Our target is a response regulator from Micrococcales, with this sequence: MNTIEGATSPWHVLVVDDDELVLEVASLSLRSVGGFSVETAVDGAHAVEACRVRLPDVVLLDMMMPGMDGAETARAIAQLPGAAGLPIVVLTAKGEAVRDGVGDAPVLAVLEKPFDPMTLPDRLRDVLLRA

The binder we start from is a nanobody of 122 residues: QVQLQESGGGLVQPGGSLRLSCAASGFTSSDYFDYWVRQAPEKGLEWVSTISNSDGATYYKDSVKGRFTVSRDNAKNTLYLQMNSLKPEDAAQYYCARLYIDDEDNRQYAYRGQGTQVTVSS

A model of the two together, with the target as the first chain:
């Protein structure tokens, strides 16, 4: 389906969040409103394994997860073969976006939660086009 | 403690109308987005409509645009979906849902009600 020649193939997004219903909303938003191809993971370990099986075009990653948090997950993904330069965009609670609280994690951008399901696809696209 | 309770489903003929209601209780956040999704038998969940908390803007899946209207009554803490000109392909379990920030732990959560059935038959 995404084998169309040229630059118009849909981006494949891996969405990572420990709340399955939040994953559902993000997936519906990105697929239905944004036209993205979407895969989901419920924690950092599943996200790393998903990337090992198939590298996405971008990872959209919740910062606040139990166990392996978003920064740890971003670092682990970046160490996978072929993943240098893989765009990682983190989602963080309102107010925390201004702290640049990802530390030395290899992230491209930070977006705020709660995300608006109607604007999330455009915000993600804008980040990717402006990288 | 949070709850979303859908009601108003039922059996209608093609071309008929139903109004779904979704009563919300137990939420303390002022920072949220409300939406309707539906699921037909043996199909995945499908987004239908969203209403923005901040400015009341409404959004619709293309196949329902012009036939469905989402609205909210803040005094009753109730979300509505007015469904007109119903088609057989609209038959599904309809759920309301909320994406919100819990003020106490500053984390994002989602909640989906148990749903109400809409059946369209000739």
């Amino acid at each position: 389906m995404n084998t169309i020649e040229g630059a118009t193939s849909p981006w494949h997004v891996l969405v990572v969040d420990d709340d399955e219903l939040v994953l559902e909303v993000a997936s519906l938003s990105l697929r239905s409103v944004g036209g993205f191809s979407v895969e989901t993971a419920v924690d950092g370990a599943h996200a790393v394994e998903a990337c090992r099986v198939r590298l996405p075009d971008v990872v959209l990653l919740d910062m606040m997860m139990p166990g392996m948090d978003g920064a740890e997950t971003a670092r682990a993904i970046a160490q996978l073969p072929g993943a240098a330069g893989l765009p990682i965009v983190v989602l963080t609670a309102k107010g925390e976006a201004v702290r640049d609280g990802v530390g030395d994690a290899p992230v491209l951008a930070v977006l705020e939660k709660p995300f608006d399901p109607m604007t999330l696809p455009d915000r993600l696209r804008d980040v990717l086009l402006r990288a | 403690q949070v709850q979303l309770q859908e009601s108003g489903g039922g059996l209608v003929q093609p071309g008929g109308s139903l109004r779904l209601s979704c009563a919300a209780s137990g939420f303390t956040s002022s920072d949220y987005f409300d939406y309707w999704v539906r699921q037909a038998p043996e199909k995945g969940l499908e987004w239908v409509s969203t209403i923005s908390n901040s400015d009341g803007a409404t959004y619709y899946k293309d196949s329902v645009k012009g036939r469905f209207t989402v609205s909210r009554d803040n005094a009753k803490n109730t979300l509505y979906l007015q469904m007109n000109s119903l088609k057989p392909e609209d038959a599904a379990q309809y759920y309301c849902a909320r994406l919100y920030i819990d003020d106490e732990d500053n984390r994002q959560y989602a909640y989906r009600g148990q749903g109400t059935q809409v059946t369209v038959s000739s």

The site has an acidic loop, D18 and D19, next to a helix carrying L21, V22, E24 and V25. Alongside runs another target loop, K113 to M118, where D116 sits among hydrophobic side chains. The nanobody's CDR3 reaches all three features, CDR1 and CDR2 lie mainly against the second loop, and some framework residues join in. Numbering is sequential along each chain and follows no antibody scheme.

The structures here are computed, as is every verdict on whether a swap strengthens, weakens or maintains binding. Each mutant is made from the best design so far, the baseline, and compared with it. Swaps are always in the binder.

We begin with S52Y and Y109R. S52, in CDR2, has no stable contact, and Y109, in CDR3, only grazes the target's D19 and V22. The mutant ranks higher and becomes the baseline. Y52 hydrogen-bonds to the target's D116 and rests against both D116 and M118, while R109 forms a salt bridge with D19. A longer reach and a complementary charge are both plausible gains, but we cannot divide the credit.

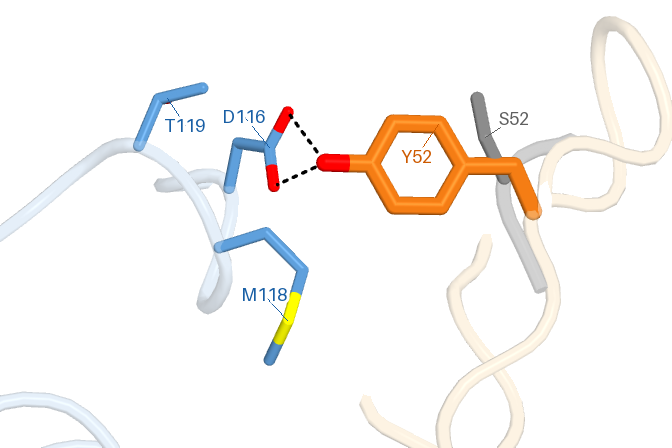
The S52Y swap beside target D116, M118 and T119, with the old side chain in gray, the new one in orange and target residues in blue. Only one of the repeated predictions is pictured each time, with dashes for its possible hydrogen bonds; some don't hold up in repeat predictions, and the text doesn't count them.

Next come F33V and Y52R. F33, in CDR1, lies against the target's D116 and P117, and Y52 holds the contacts we just saw. The modelled interface deteriorates sharply. R52 makes a salt bridge with target D116 but leaves M118, and V33 keeps only P117. A charge pair apparently cannot replace the surface that the aromatic rings covered.

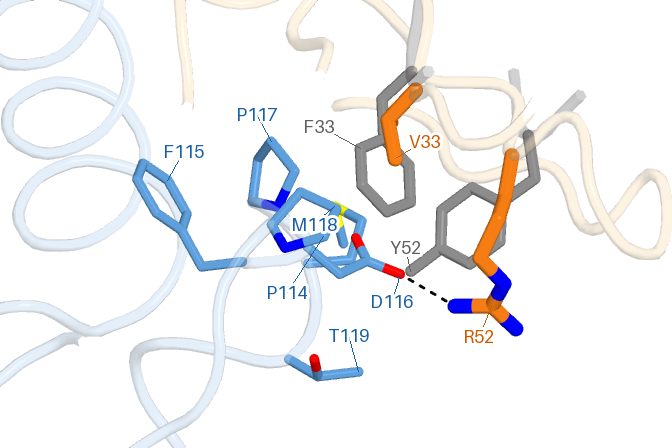
Y52R and F33V along the target stretch from P114 to T119.

Now consider T50V with A110L. T50, in CDR2, touches the target's M118, and A110, in CDR3, sits against its L21 and V22. This mutant ranks far lower, with no reliable placement on the target and so no contacts to read. Valine is about the size of threonine, so crowding by leucine against the helix is a reasonable suspicion.

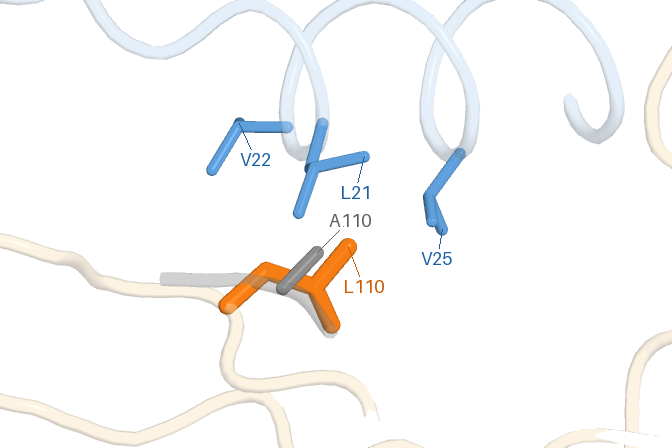
A110L beside target L21, V22 and V25.

F33A and Q108F remove a ring in one place and add one in another. F33 covers the target's D116 and P117, while Q108, in CDR3, lies along its K113, P114 and F115. The ranking falls steeply, and again no convincing pose emerges. Alanine may leave a gap, phenylalanine may not fit, or both.

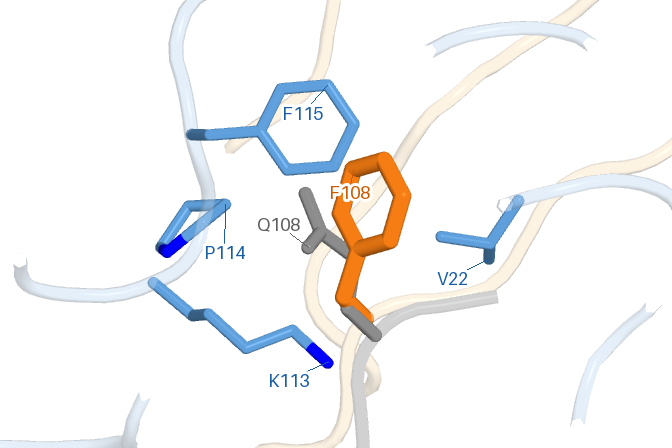
Q108F, laid onto the earlier design's pose, with target V22, K113, P114 and F115.

Another mutant combines Y35I with Q108L. Y35, in CDR1, leans on the target's V25, and Q108 lines the target loop from K113 to F115. The pair ranks far below the baseline. The binder cannot be placed with confidence, so we can only guess that these aliphatic side chains lack the reach or polarity of the originals.

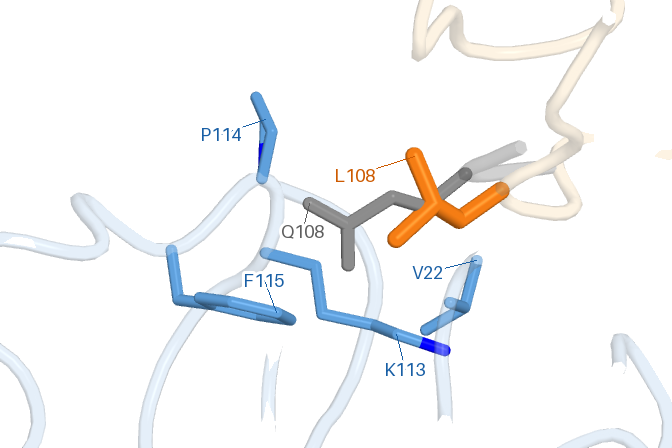
Q108L among target V22, K113, P114 and F115.

At the edge of the site we have D31G and A57K. D31, in CDR1, just brushes the target's P114, and A57, in CDR2, has no lasting contact. This mutant ranks higher, and both swaps join the baseline. Neither G31 nor K57 holds on to the target, so contacts do not explain the gain. Both swaps make the binder's net charge more positive, which might suit an acidic target.

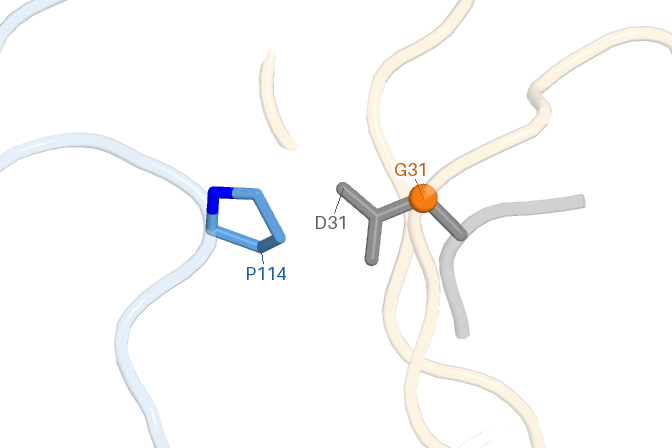
D31G near target P114.

Back in CDR3, take Q108E with A110V. In the current baseline, Q108 touches the target's V22 and K113 through F115, with a hydrogen bond to the F115 backbone, and A110 meets L21 and V22. The result ranks much lower and has no dependable pose. Either a new charge in a close-fitting spot or a branched side chain against the helix could be responsible.

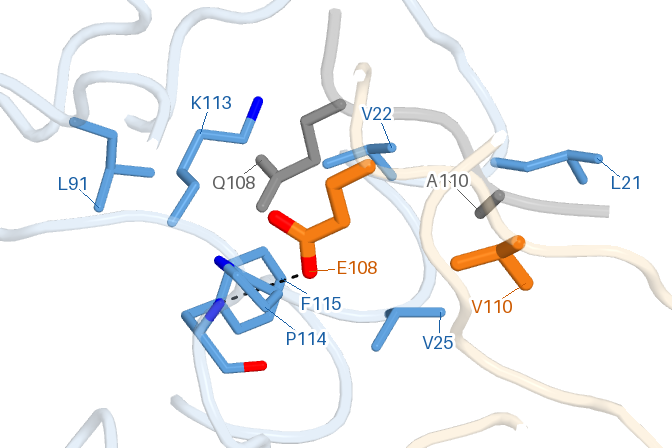
Q108E and A110V with target L21, V22, V25, L91 and K113 to F115.

Y35V and R107L come next. Y35 rests on the target's V25. R107, in CDR3, forms a salt bridge with target D18, lies against M64 and hydrogen-bonds to the M64 backbone. Here the modelled interface deteriorates badly. V35 loses steady contact, and L107 keeps only the packing against target M64. Valine is probably too short, and leucine has no way to make arginine's polar bonds.

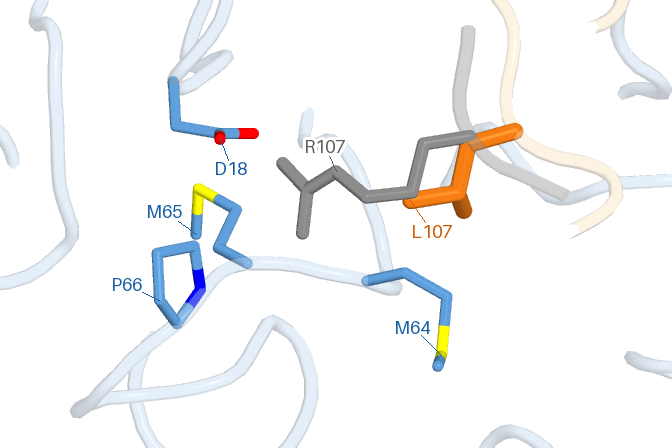
R107L beside target D18, M64, M65 and P66.

What about Y35R with A110V? Both original residues face the target helix, Y35 at V25 and A110 at L21 and V22. The mutant ranks far lower. The binder adopts a different pose, in which R35 pairs with the target's D116 and V110 has no stable partner. That salt bridge belongs to a rearranged complex, and the swaps seem to have undone the original fit on the helix.

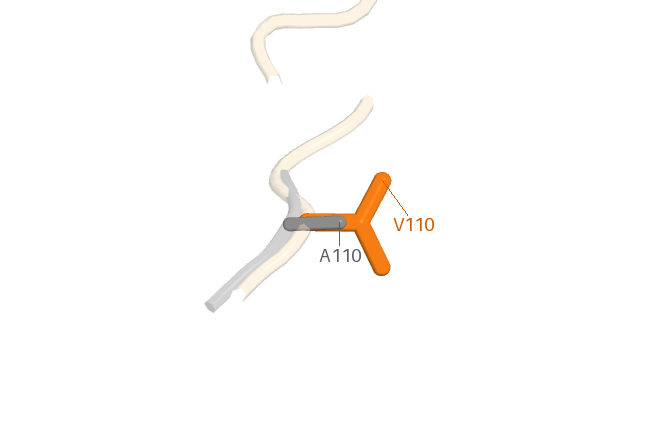
A110V, with the old binder laid onto the mutant's pose and no target residue near enough to draw.

N106H and R107F change neighbors in CDR3. N106 skims the target's A93, while R107 engages its D18 and M64. We see a large drop in rank. H106 finds no steady contact, and F107 hardly reaches target M64. As with leucine at 107, losing the charge pair with D18 is a likely cost, though histidine may contribute.

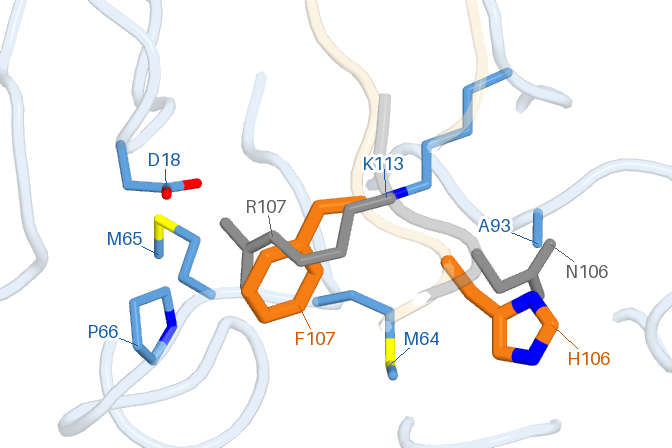
R107F and N106H with target D18, M64 to P66, A93 and K113.

Now F33V is paired with Q108E. F33 currently covers the target's P114, D116 and P117, and Q108 sits between its V22 and the K113 to F115 stretch. This mutant ranks lower. V33 retains only target P117. E108 loses target V22 but keeps the loop contacts, including the backbone hydrogen bond, and adds a salt bridge with K113. Glutamate can therefore be accommodated, which casts suspicion on the missing ring here, and on A110V in the earlier pairing with Q108E.

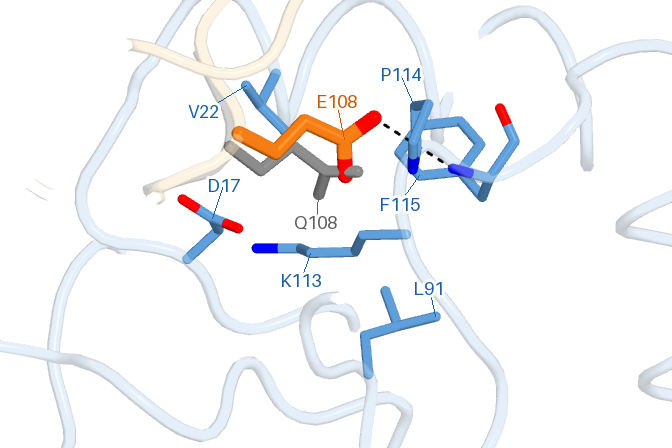
Q108E among target D17, V22, L91 and K113 to F115.

Then we have Y52F with A110L. Y52 hydrogen-bonds to the target's D116 and touches M118, and A110 sits on its L21 and V22. The ranking is far lower, and the pose is uncertain. Phenylalanine lacks tyrosine's hydrogen-bonding hydroxyl, but A110L has now appeared twice in mutants that cannot be placed, which suggests limited room at 110.

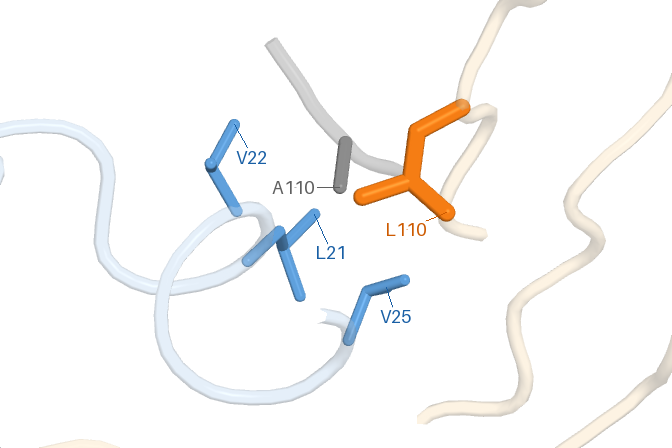
A110L facing target L21, V22 and V25.

Q108Y is a single swap, replacing the glutamine that contacts the target's V22 and K113 to F115 and bonds to the F115 backbone. On its own it ranks far lower and leaves no trustworthy pose. Together with the phenylalanine, leucine and glutamate mutants, this suggests a slot for a slender side chain with a polar tip.

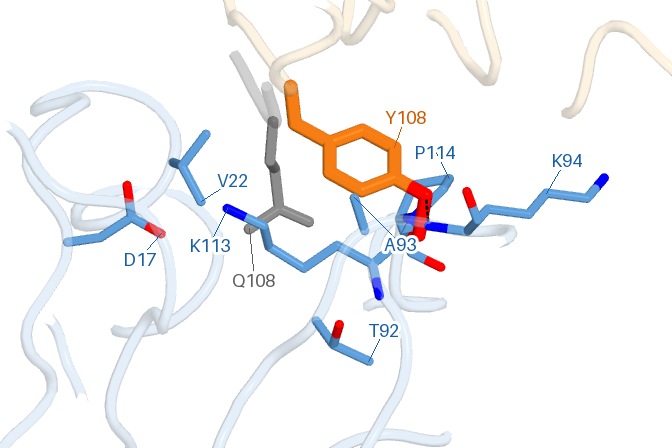
Q108Y with target D17, V22, T92 to K94, K113 and P114.

Y35P also comes alone, replacing the ring that rests on the target's V25. The modelled interface deteriorates greatly. P35 makes no stable contact, and the effect spreads to CDR2: T50 and Y52 both lose target M118, and Y52 loses its hydrogen bond to D116. Proline restricts the backbone and lacks an amide hydrogen, so it may distort this face of the nanobody as well as removing the ring.

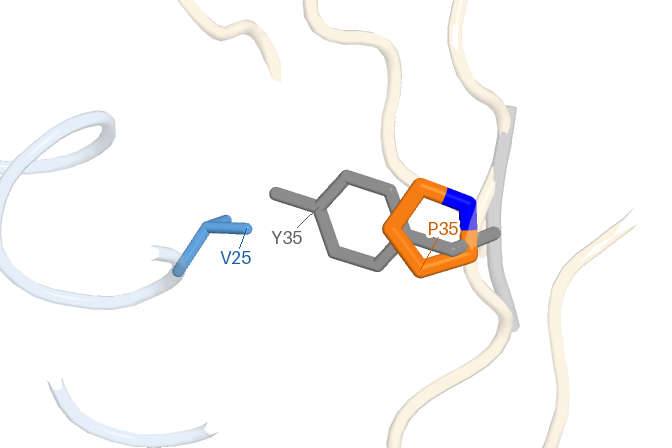
Y35P beside target V25.

With I101L, we move a branch point in a CDR3 side chain that touches the target's K113 and P114. The modelled interface improves, and this becomes the baseline. L101 keeps the same partners, but its neighbors adjust. Binder N106 now rests on target A93 and hydrogen-bonds through its own backbone to K113, while binder Q108 gives up target P114 and gains a hydrogen bond to D17. Leucine's shape seems to let the loop settle more favorably.

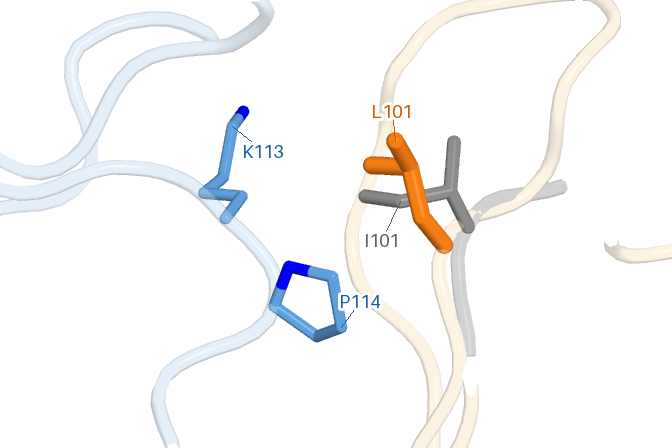
I101L against target K113 and P114.

L101R puts a charge at the same position, where leucine lies against the target's K113 and P114. It ranks far lower. R101 hydrogen-bonds to the target's K113 backbone but loses the packing, and binder N106 loses its new contacts. A salt bridge gained between binder R107 and target D62 does not compensate. The position probably prefers a compact hydrophobic group to a long, positive one beside a lysine.

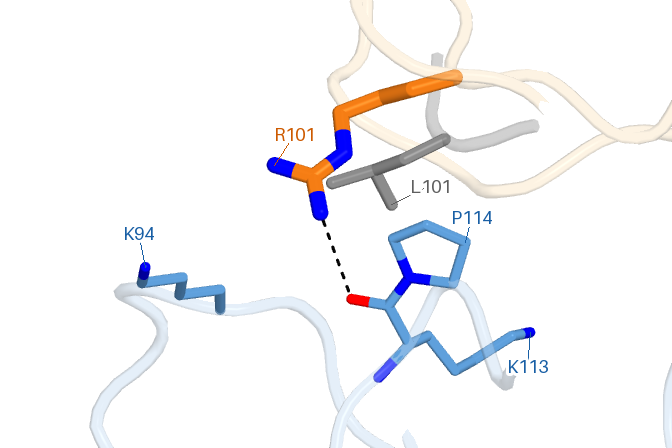
L101R near target K94, K113 and P114.

Consider F33I with R107W. F33 spans the target's P114, D116 and P117, and R107 pairs with its D18. This mutant falls far below the baseline. I33 reaches only target P117, W107 has no steady partner, and the contacts that binder N106 and Q108 gained with I101L disappear. Bulk at 107 appears to be no substitute for charge, although the change at 33 may share the blame.

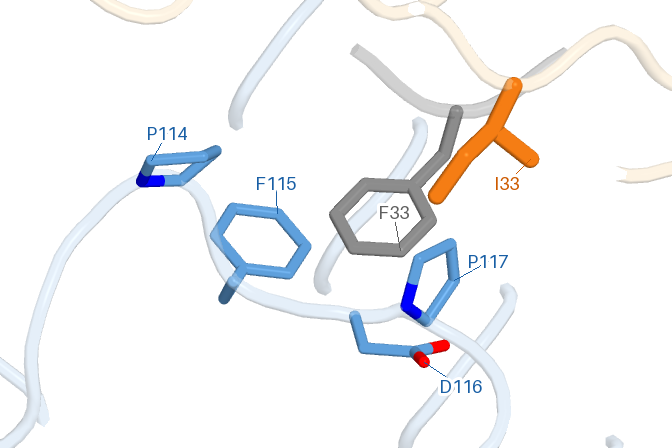
F33I over target P114, F115, D116 and P117.

F33L comes with T50V. F33 again covers the target's P114, D116 and P117, and T50 touches its M118. The mutant ranks lower, so the baseline stands. V50 keeps target M118, but L33 holds only P117. Binder Y52 also slips off target M118, and binder L99 off P114 and F115. Valine, isoleucine and leucine at 33 all shrink to the same contact, suggesting that the flat ring is what spans this loop.

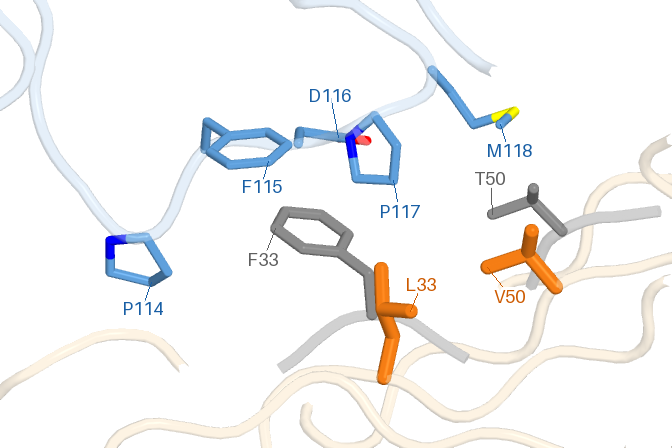
F33L and T50V along the target stretch from P114 to M118.

The best design overall carries D31G, S52Y, A57K, I101L and Y109R. It ranks far higher than the start, and its interface is predicted with confidence. Here is its sequence: QVQLQESGGGLVQPGGSLRLSCAASGFTSSGYFDYWVRQAPEKGLEWVSTIYNSDGKTYYKDSVKGRFTVSRDNAKNTLYLQMNSLKPEDAAQYYCARLYLDDEDNRQRAYRGQGTQVTVSS

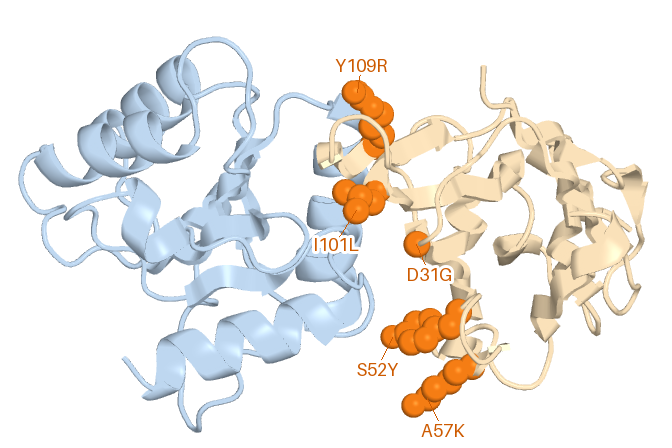
The whole final complex, with the target in pale blue, the binder in pale orange and the side chains that differ from the start as orange spheres.

So what does this target want? Over its P114 to M118 stretch, the predictions favor aromatic binder residues: phenylalanine at 33, and tyrosine at 52 with its hydrogen bond to target D116. Binder W47, T50 and Y59 complete the cover of target M118. Against the target helix, they favor tyrosine at 35 and a small alanine at 110, supported by binder L45, L99 and the salt bridge from R112 to target E24, though those three residues were never varied.

In CDR3, the predictions favor leucine at 101 against target K113 and P114, a slim, polar glutamine at 108, and arginine at 107 facing target D18. Added positive charge at the edge may help, although the salt bridge from binder R109 to target D19 does not persist in the final model.

The clearest things to avoid, each shown by a single swap, are proline at 35, arginine at 101 and tyrosine at 108. Paired swaps also argue, less directly, against enlarging 110, removing the rings at 33 and 35, or making 107 hydrophobic. And the predictions do not favor a new salt bridge that comes at the expense of existing packing.